The target is a metallophosphoesterase from Bacillales.

Target sequence: MITNQKISLSNIVSQGEGIIVSDMGGEKVMLSITKGKYFNLGEMGGEIWDLMKGTIEVKQIISVLESIYQVDQEECEEQVLTFLSQLYDHELIKINY

Starting minibinder sequence: QLRLELDSYDVDPIVVEYDPEDGAEPDEVEVNPSELKGDADGQTVEKDGKRYRVEIVFAETRKGRPFRAAFRLTELQ

All structures and effects on binding described here are computed predictions, not measurements, and may be mistaken.

Trial 1. Binder Glu60 makes a backbone hydrogen bond to target Tyr38, and binder Phe71 rests against target Leu31. What happens with E60Q and F71S?

Result: The variant is expected to be a weaker binder, so the start remains the incumbent, the best design so far and the basis for the next trial. No reliable bound structure emerges. Serine may be too small and polar to cover Leu31, though either change could be responsible.

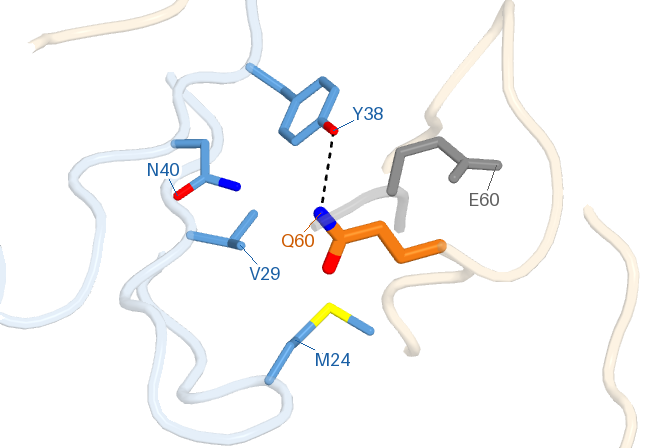
E60Q beside target Met24, Val29, Tyr38 and Asn40, with the old side chain gray, the new one orange and target residues blue. Here and below, any dashes link polar atoms that lie close in one sampled model; some don't hold up in repeat predictions, and the text doesn't count them.

Trial 2. Ala40, in a binder loop, grazes target Gly18, while Ile56, on a binder strand, lies against target Ile20, Ser22 and Met24. How does the design fare with A40W and I56F?

Result: A weaker binder is expected, and the incumbent stays. The variant cannot be placed on the target with confidence, perhaps because one or both aromatic rings need more room than this surface offers.

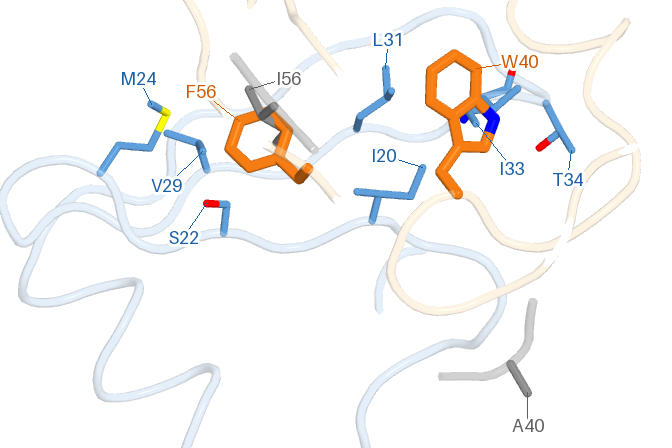
I56F and A40W overlaid on the incumbent's pose, near target residues including Ile20, Ser22, Met24 and Ile33.

Trial 3. Binder Val11 touches target Gly36, Lys37 and Tyr38 and shares a backbone hydrogen bond with that glycine. Binder Gly38, in another loop, only brushes target Gly18. What do V11A and G38P do?

Result: This design is expected to be a stronger binder and becomes the incumbent. Ala11 keeps valine's contacts, and Pro38 settles against target Gly18 and Ile33. Binder Ala40 gains a backbone hydrogen bond with Gly18, while target Tyr38 trades its contacts with binder Ala59 and Glu60 for new ones with Ala69 and Phe71. Proline may help by stiffening its loop and adding nonpolar surface, but its effect cannot be separated from that of V11A.

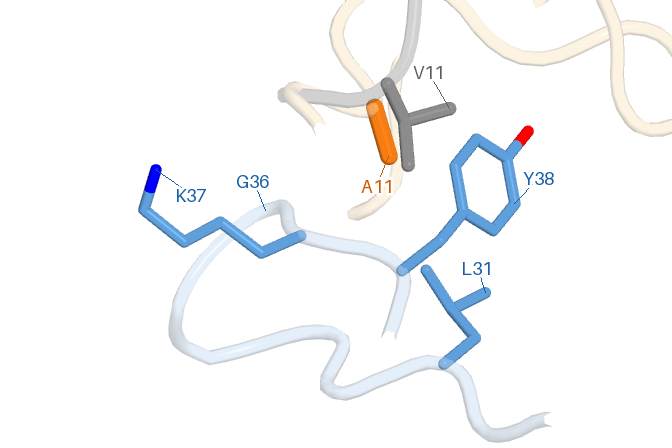
V11A with target Leu31, Gly36, Lys37 and Tyr38.

Trial 4. Binder Ala40 now bonds to the backbone of target Gly18, and binder Ala69 both touches and hydrogen-bonds to target Tyr38. What follows from the loop changes A40M and A69V?

Result: The pair is expected to give a far weaker binder and is dropped. The bound arrangement becomes uncertain. Where the backbone approaches the target this closely, a larger side chain may not fit.

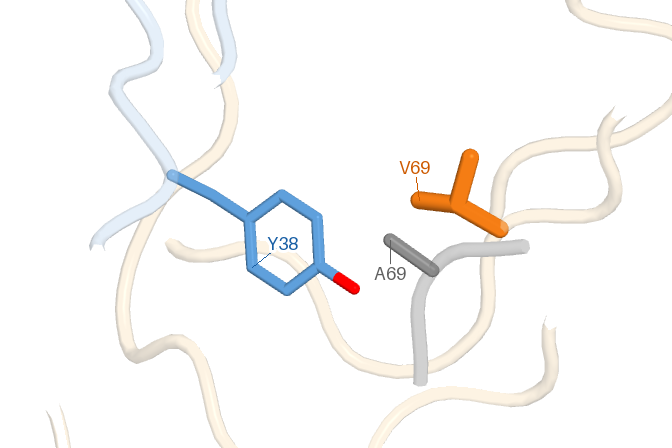
A69V overlaid on the incumbent's pose, beside target Tyr38.

Trial 5. The binder's loop residue Leu36 contacts target Ile33, and its strand residue Phe71 contacts target Leu31 and Tyr38. How do L36I and F71L compare?

Result: A far stronger binder is expected, and both changes are carried forward. Ile36 still meets Ile33, while Leu71 lies against target Ile20 and Leu31. Binder Ile56 gains a backbone hydrogen bond to target Ser22 and contact with Tyr38, although binder Pro33 loses its packing with Ile33 and binder Ala69 its bond to Tyr38. The reshaped hydrophobic side chains probably let the two surfaces fit more closely.

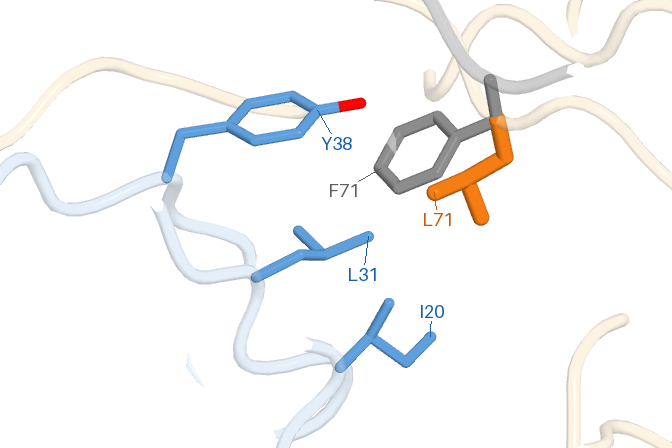
F71L with target Ile20, Leu31 and Tyr38.

Trial 6. Asp39, in a binder loop, scarcely reaches target Gly18. What is the effect of removing its charge with D39Q?

Result: Predicted binding is about the same, and the incumbent keeps Asp39. Gln39 makes the same marginal contact, which may be why the change matters little in this design.

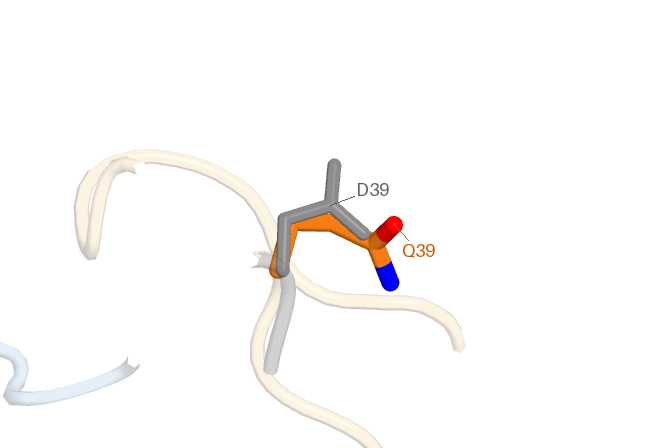
D39Q, with no target residue close enough to draw.

Trial 7. Binder Asp12 sits in a loop, in faint contact with target Gly36. What does D12L do?

Result: With this change alone, the design is expected to be a stronger binder, and it becomes the incumbent. Leu12 rests on Gly36, and elsewhere binder Leu2 picks up target Tyr69. Glycine leaves its backbone exposed, and leucine can probably cover that patch without the cost of stripping water from a charged group.

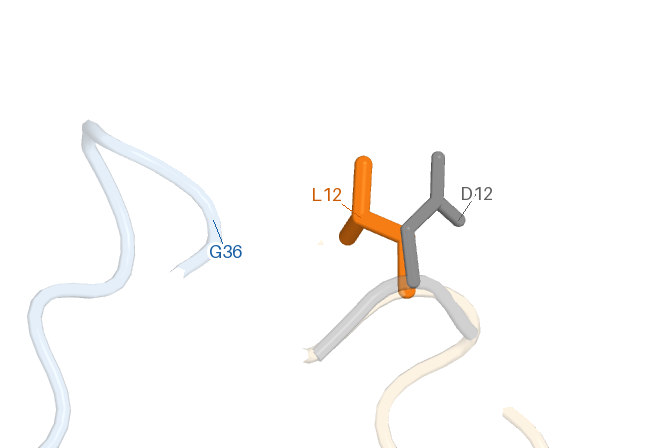
D12L beside target Gly36.

Trial 8. On the binder's first strand, Tyr9 lies against target Tyr38 and pairs with its backbone. The binder's loop residue Pro33 now just skims target Ile33. What comes of Y9V and P33Y?

Result: The variant is expected to be a much weaker binder and is set aside. Val9 keeps the backbone bond but loses the packing against Tyr38. That loss plausibly outweighs the gains: Tyr33 reaches target Ile33 and Gly36, and binder Asp10 forms a salt bridge with target Lys37.

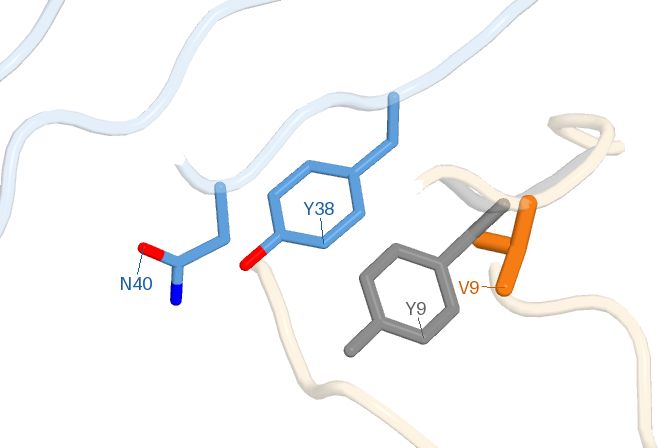
Y9V with target Tyr38 and Asn40.

Trial 9. Binder Asp39 still only grazes target Gly18. What does D39Q do now that the incumbent carries Leu12?

Result: This time a far weaker binder is expected, so Asp39 stays. Gln39 hardly meets the target, but binder Ile56 loses target Tyr38. Binder Gly42 and Gln43 gain hydrogen bonds to the backbone of target Val21, and binder Asp10 bridges to target Lys37. These shifts do not readily explain so large a drop, but the contrast with trial 6 suggests that a change's effect depends on the rest of the sequence.

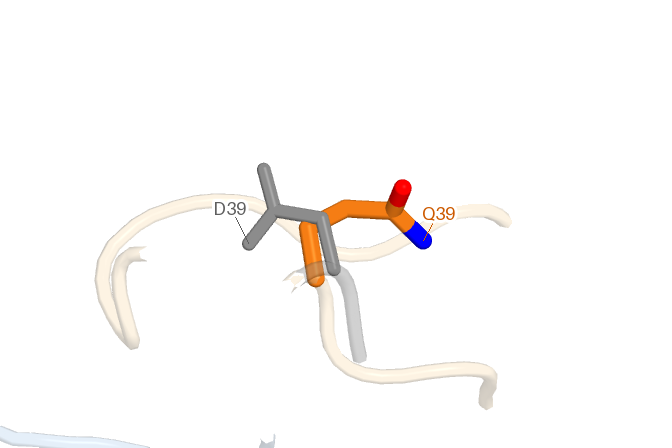
D39Q, with no target residue near enough to show.

Trial 10. Binder Asp7 pairs with the backbone of target Asn40, and binder Arg62 lightly touches target Glu27, Asn40, Leu41 and Gly42 from a loop. How do D7Y and R62W fare?

Result: The variant is expected to be a comparable binder, and the incumbent stands. Tyr7 keeps the backbone bond, which needs no particular side chain, and Trp62 only brushes Glu27. New backbone hydrogen bonds from binder Leu2 and Leu4 to target Gln79 bring no evident net benefit.

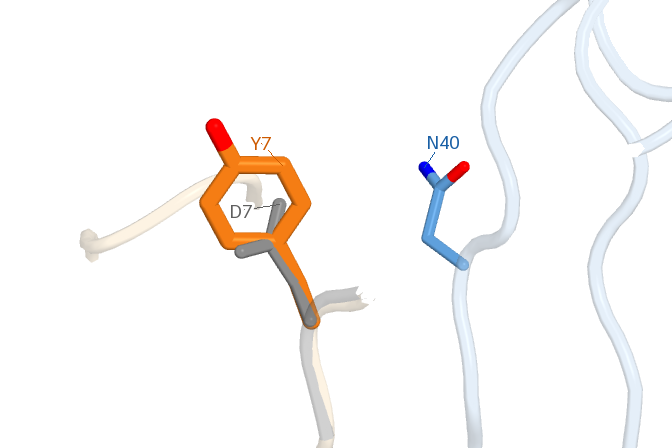
D7Y beside target Asn40.

Trial 11. Binder Leu6 nestles among target Phe39, Leu41, Phe83, Gln86 and Leu87, while binder Pro38 covers target Gly18, Ile20 and Ile33. What happens with L6S and P38E?

Result: A much weaker binder is expected, with no dependable bound structure, and neither change is kept. Both put polar groups against largely hydrophobic surfaces, so either could account for the loss.

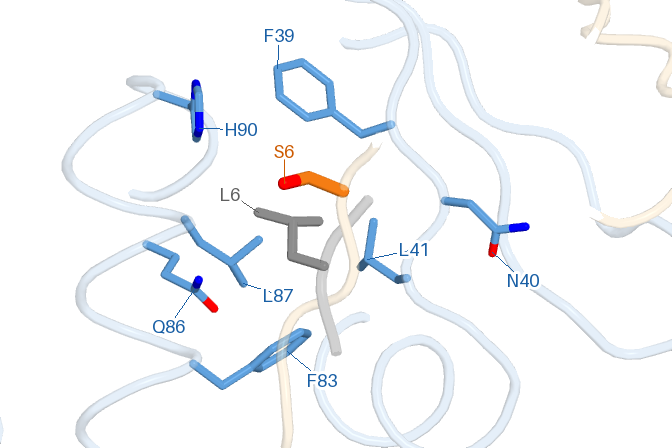
L6S overlaid on the incumbent's pose, among target residues including Phe39, Leu41, Phe83 and Leu87.

Trial 12. Near the binder's N-terminus, Leu2 contacts target Met44, Tyr69, Val71, Cys76 and Gln79. Binder Asp7 bonds to the backbone of target Asn40. What do L2W and D7Y do?

Result: The design is expected to be a weaker binder and is not adopted. Trp2 retains only Met44 and Tyr69, while Tyr7 keeps its bond. Among other shifts, binder Pro38 loses target Ile33 and binder Ala69 loses target Tyr38. Since D7Y is tolerated in trial 10, the likelier cause is a tryptophan too bulky for leucine's pocket.

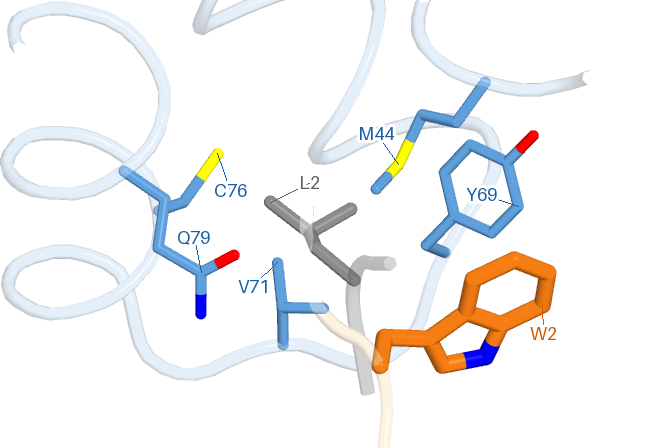
L2W with target Met44, Tyr69, Val71, Cys76 and Gln79.

Trial 13. Binder Ile36 leans on target Ile33. What if I36L restores the starting residue?

Result: Leucine is expected to make a weaker binder, so Ile36 stays. The Ile33 contact survives, but binder Leu2 loses target Tyr69 and binder Ala69 loses target Tyr38. The polar contacts with target Val21 and Lys37 from trial 9 return. Isoleucine, which branches closer to the backbone, may hold this loop in a more favorable shape.

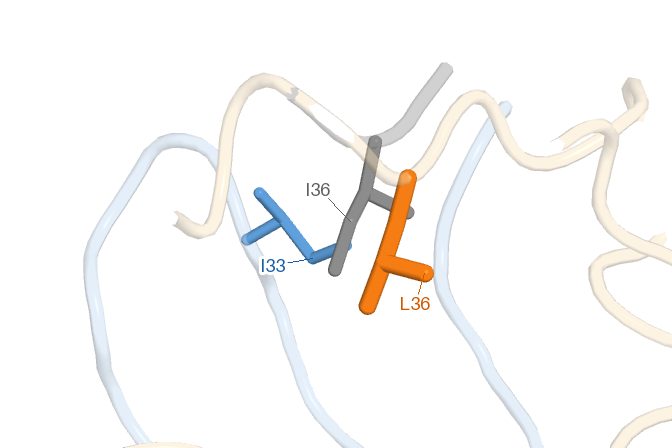
I36L beside target Ile33.

Trial 14. Binder Ile56 spans target Ile20, Ser22, Val29, Met30 and Tyr38, with a backbone hydrogen bond to Ser22. Binder Asp39 skims target Gly18. How do D39R and I56V fare?

Result: The variant is expected to be a far weaker binder, and the incumbent holds. Arg39 remains peripheral, while Val56 touches only Ser22 and loses the hydrogen bond. Valine, one carbon smaller, seems unable to fill this site, although trial 9 warns that position 39 could also contribute.

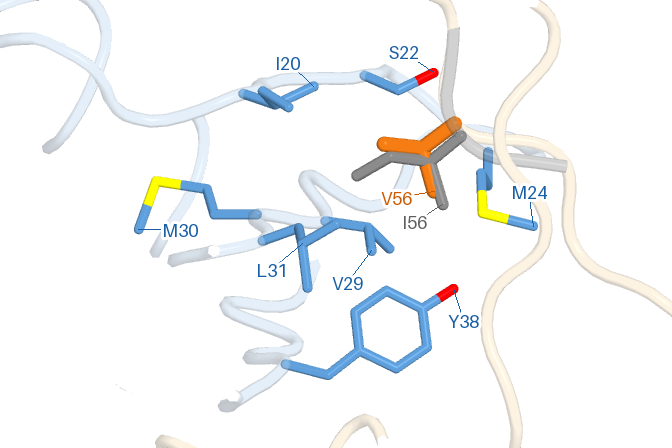
I56V among target residues including Ile20, Ser22, Val29, Met30 and Tyr38.

Trial 15. Binder Ala40 touches target Glu17 and bonds to the backbone of target Gly18, and binder Ala69 rests on target Tyr38. What follows from A40G and A69V?

Result: A weaker binder is expected, so both alanines remain. Gly40 has no lasting contact with the target, Val69 still meets Tyr38, and binder Leu71 loses target Ile20. Flexible glycine may loosen its loop, but A69V, also present in the unfavorable trial 4, could share the blame.

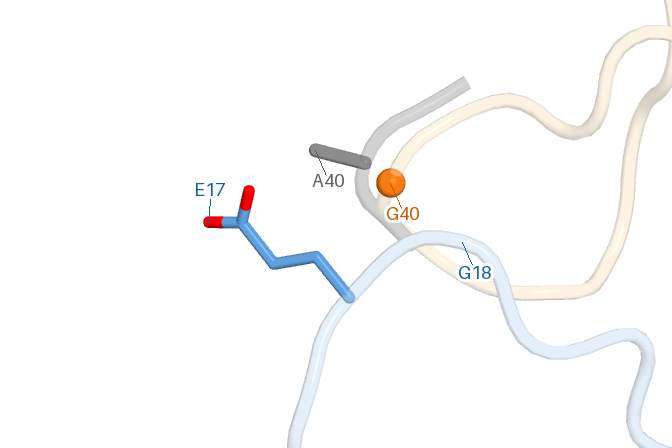
A40G with target Glu17 and Gly18.

Trial 16. Binder Glu55, next to Ile56 on the same strand, makes slight contact with target Ser22. What does E55Y do?

Result: Expected binding is essentially unchanged, and Glu55 is retained. Tyr55 likewise only grazes Ser22. Neighboring side chains on a strand point in opposite directions, so this one probably faces away from the interface.

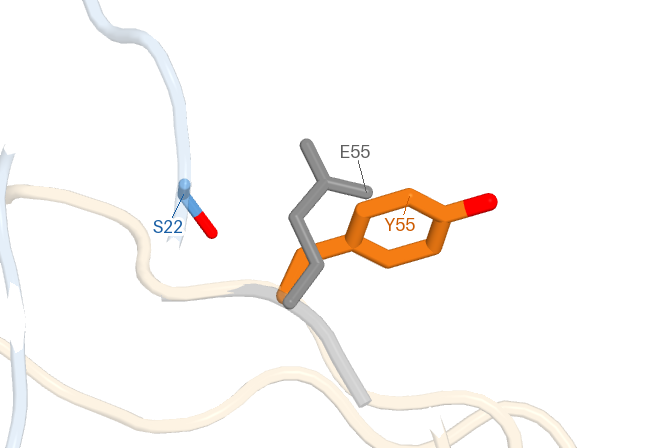
E55Y beside target Ser22.

Trial 17. Binder Asp7 shares a backbone hydrogen bond with target Asn40, and binder Asp39 brushes target Gly18. What happens with D7H and D39Y?

Result: The pair is expected to yield a far weaker binder and is discarded. No trustworthy bound structure is available to explain why. Position 7 accepts tyrosine in trial 10, which casts more suspicion on D39Y without settling the matter.

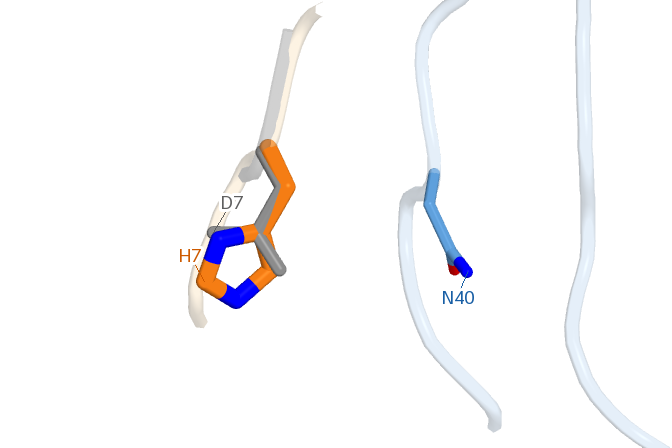
D7H beside target Asn40.

Trial 18. Binder Tyr9 holds target Tyr38 through both packing and a backbone hydrogen bond, and binder Ile36 touches target Ile33. What comes of Y9D and I36L?

Result: This variant is expected to be a much weaker binder, leaving the incumbent in place. Asp9 keeps the bond but loses the packing, Leu36 still touches Ile33, and binder Leu2 loses target Tyr69. The drop exceeds that of I36L alone, suggesting, as in trial 8, that the tyrosine ring matters.

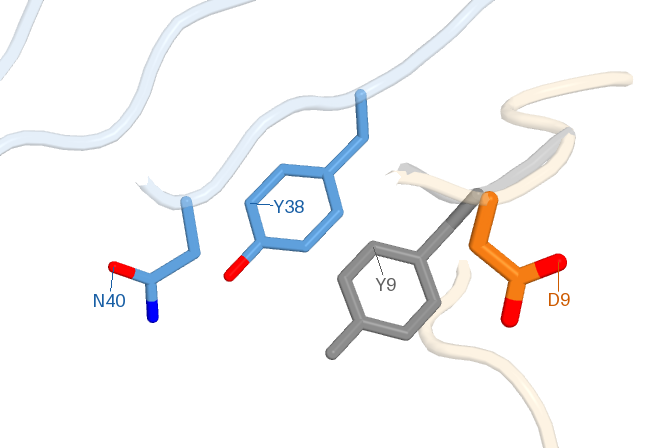
Y9D with target Tyr38 and Asn40.

The best design overall is the one from trial 7. It carries V11A, D12L, L36I, G38P and F71L, has a confidently modelled interface, and is expected to be a far stronger binder than the start.

Final sequence: QLRLELDSYDALPIVVEYDPEDGAEPDEVEVNPSEIKPDADGQTVEKDGKRYRVEIVFAETRKGRPFRAALRLTELQ

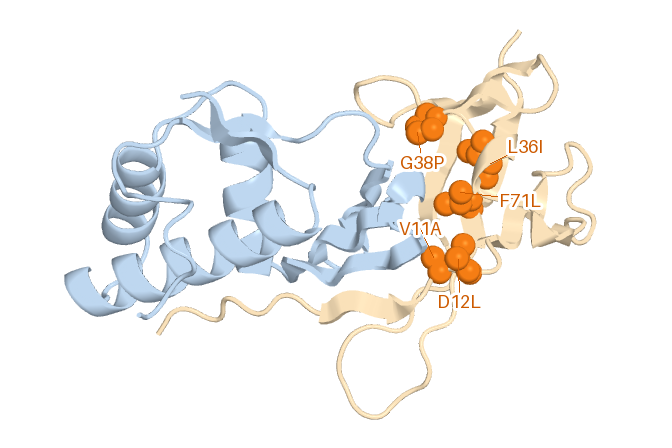
The final complex, with the target pale blue, the binder pale orange and side chains that differ from the start as orange spheres.

The predictions favor hydrophobic side chains of well-matched size around a run of backbone hydrogen bonds. Binder Leu2, Leu4 and Leu6 fill the largely helical target surface around Met44, Gln79 and Phe83. Binder positions 7, 9 and 11 pair with the backbones of target Asn40, Tyr38 and Gly36, supported by an aromatic ring at 9 and leucine at 12. Binder Ile36, Pro38, Ile56 and Leu71 cover the target patch around Ile20, Leu31 and Ile33, and alanine appears to suit the close approaches at binder positions 40 and 69.

Although many changes are tested only in pairs, the predictions disfavor bulky rings at binder positions 2, 40 and 56, smaller side chains at 9 and 56, and polar ones at 6, 38 and 71. They also favor leaving binder Asp39 alone in the final design, despite its slight contact. The salt bridge from binder Asp10 to target Lys37 recurs in variants predicted to bind more weakly, so it appears to be no substitute for close nonpolar packing.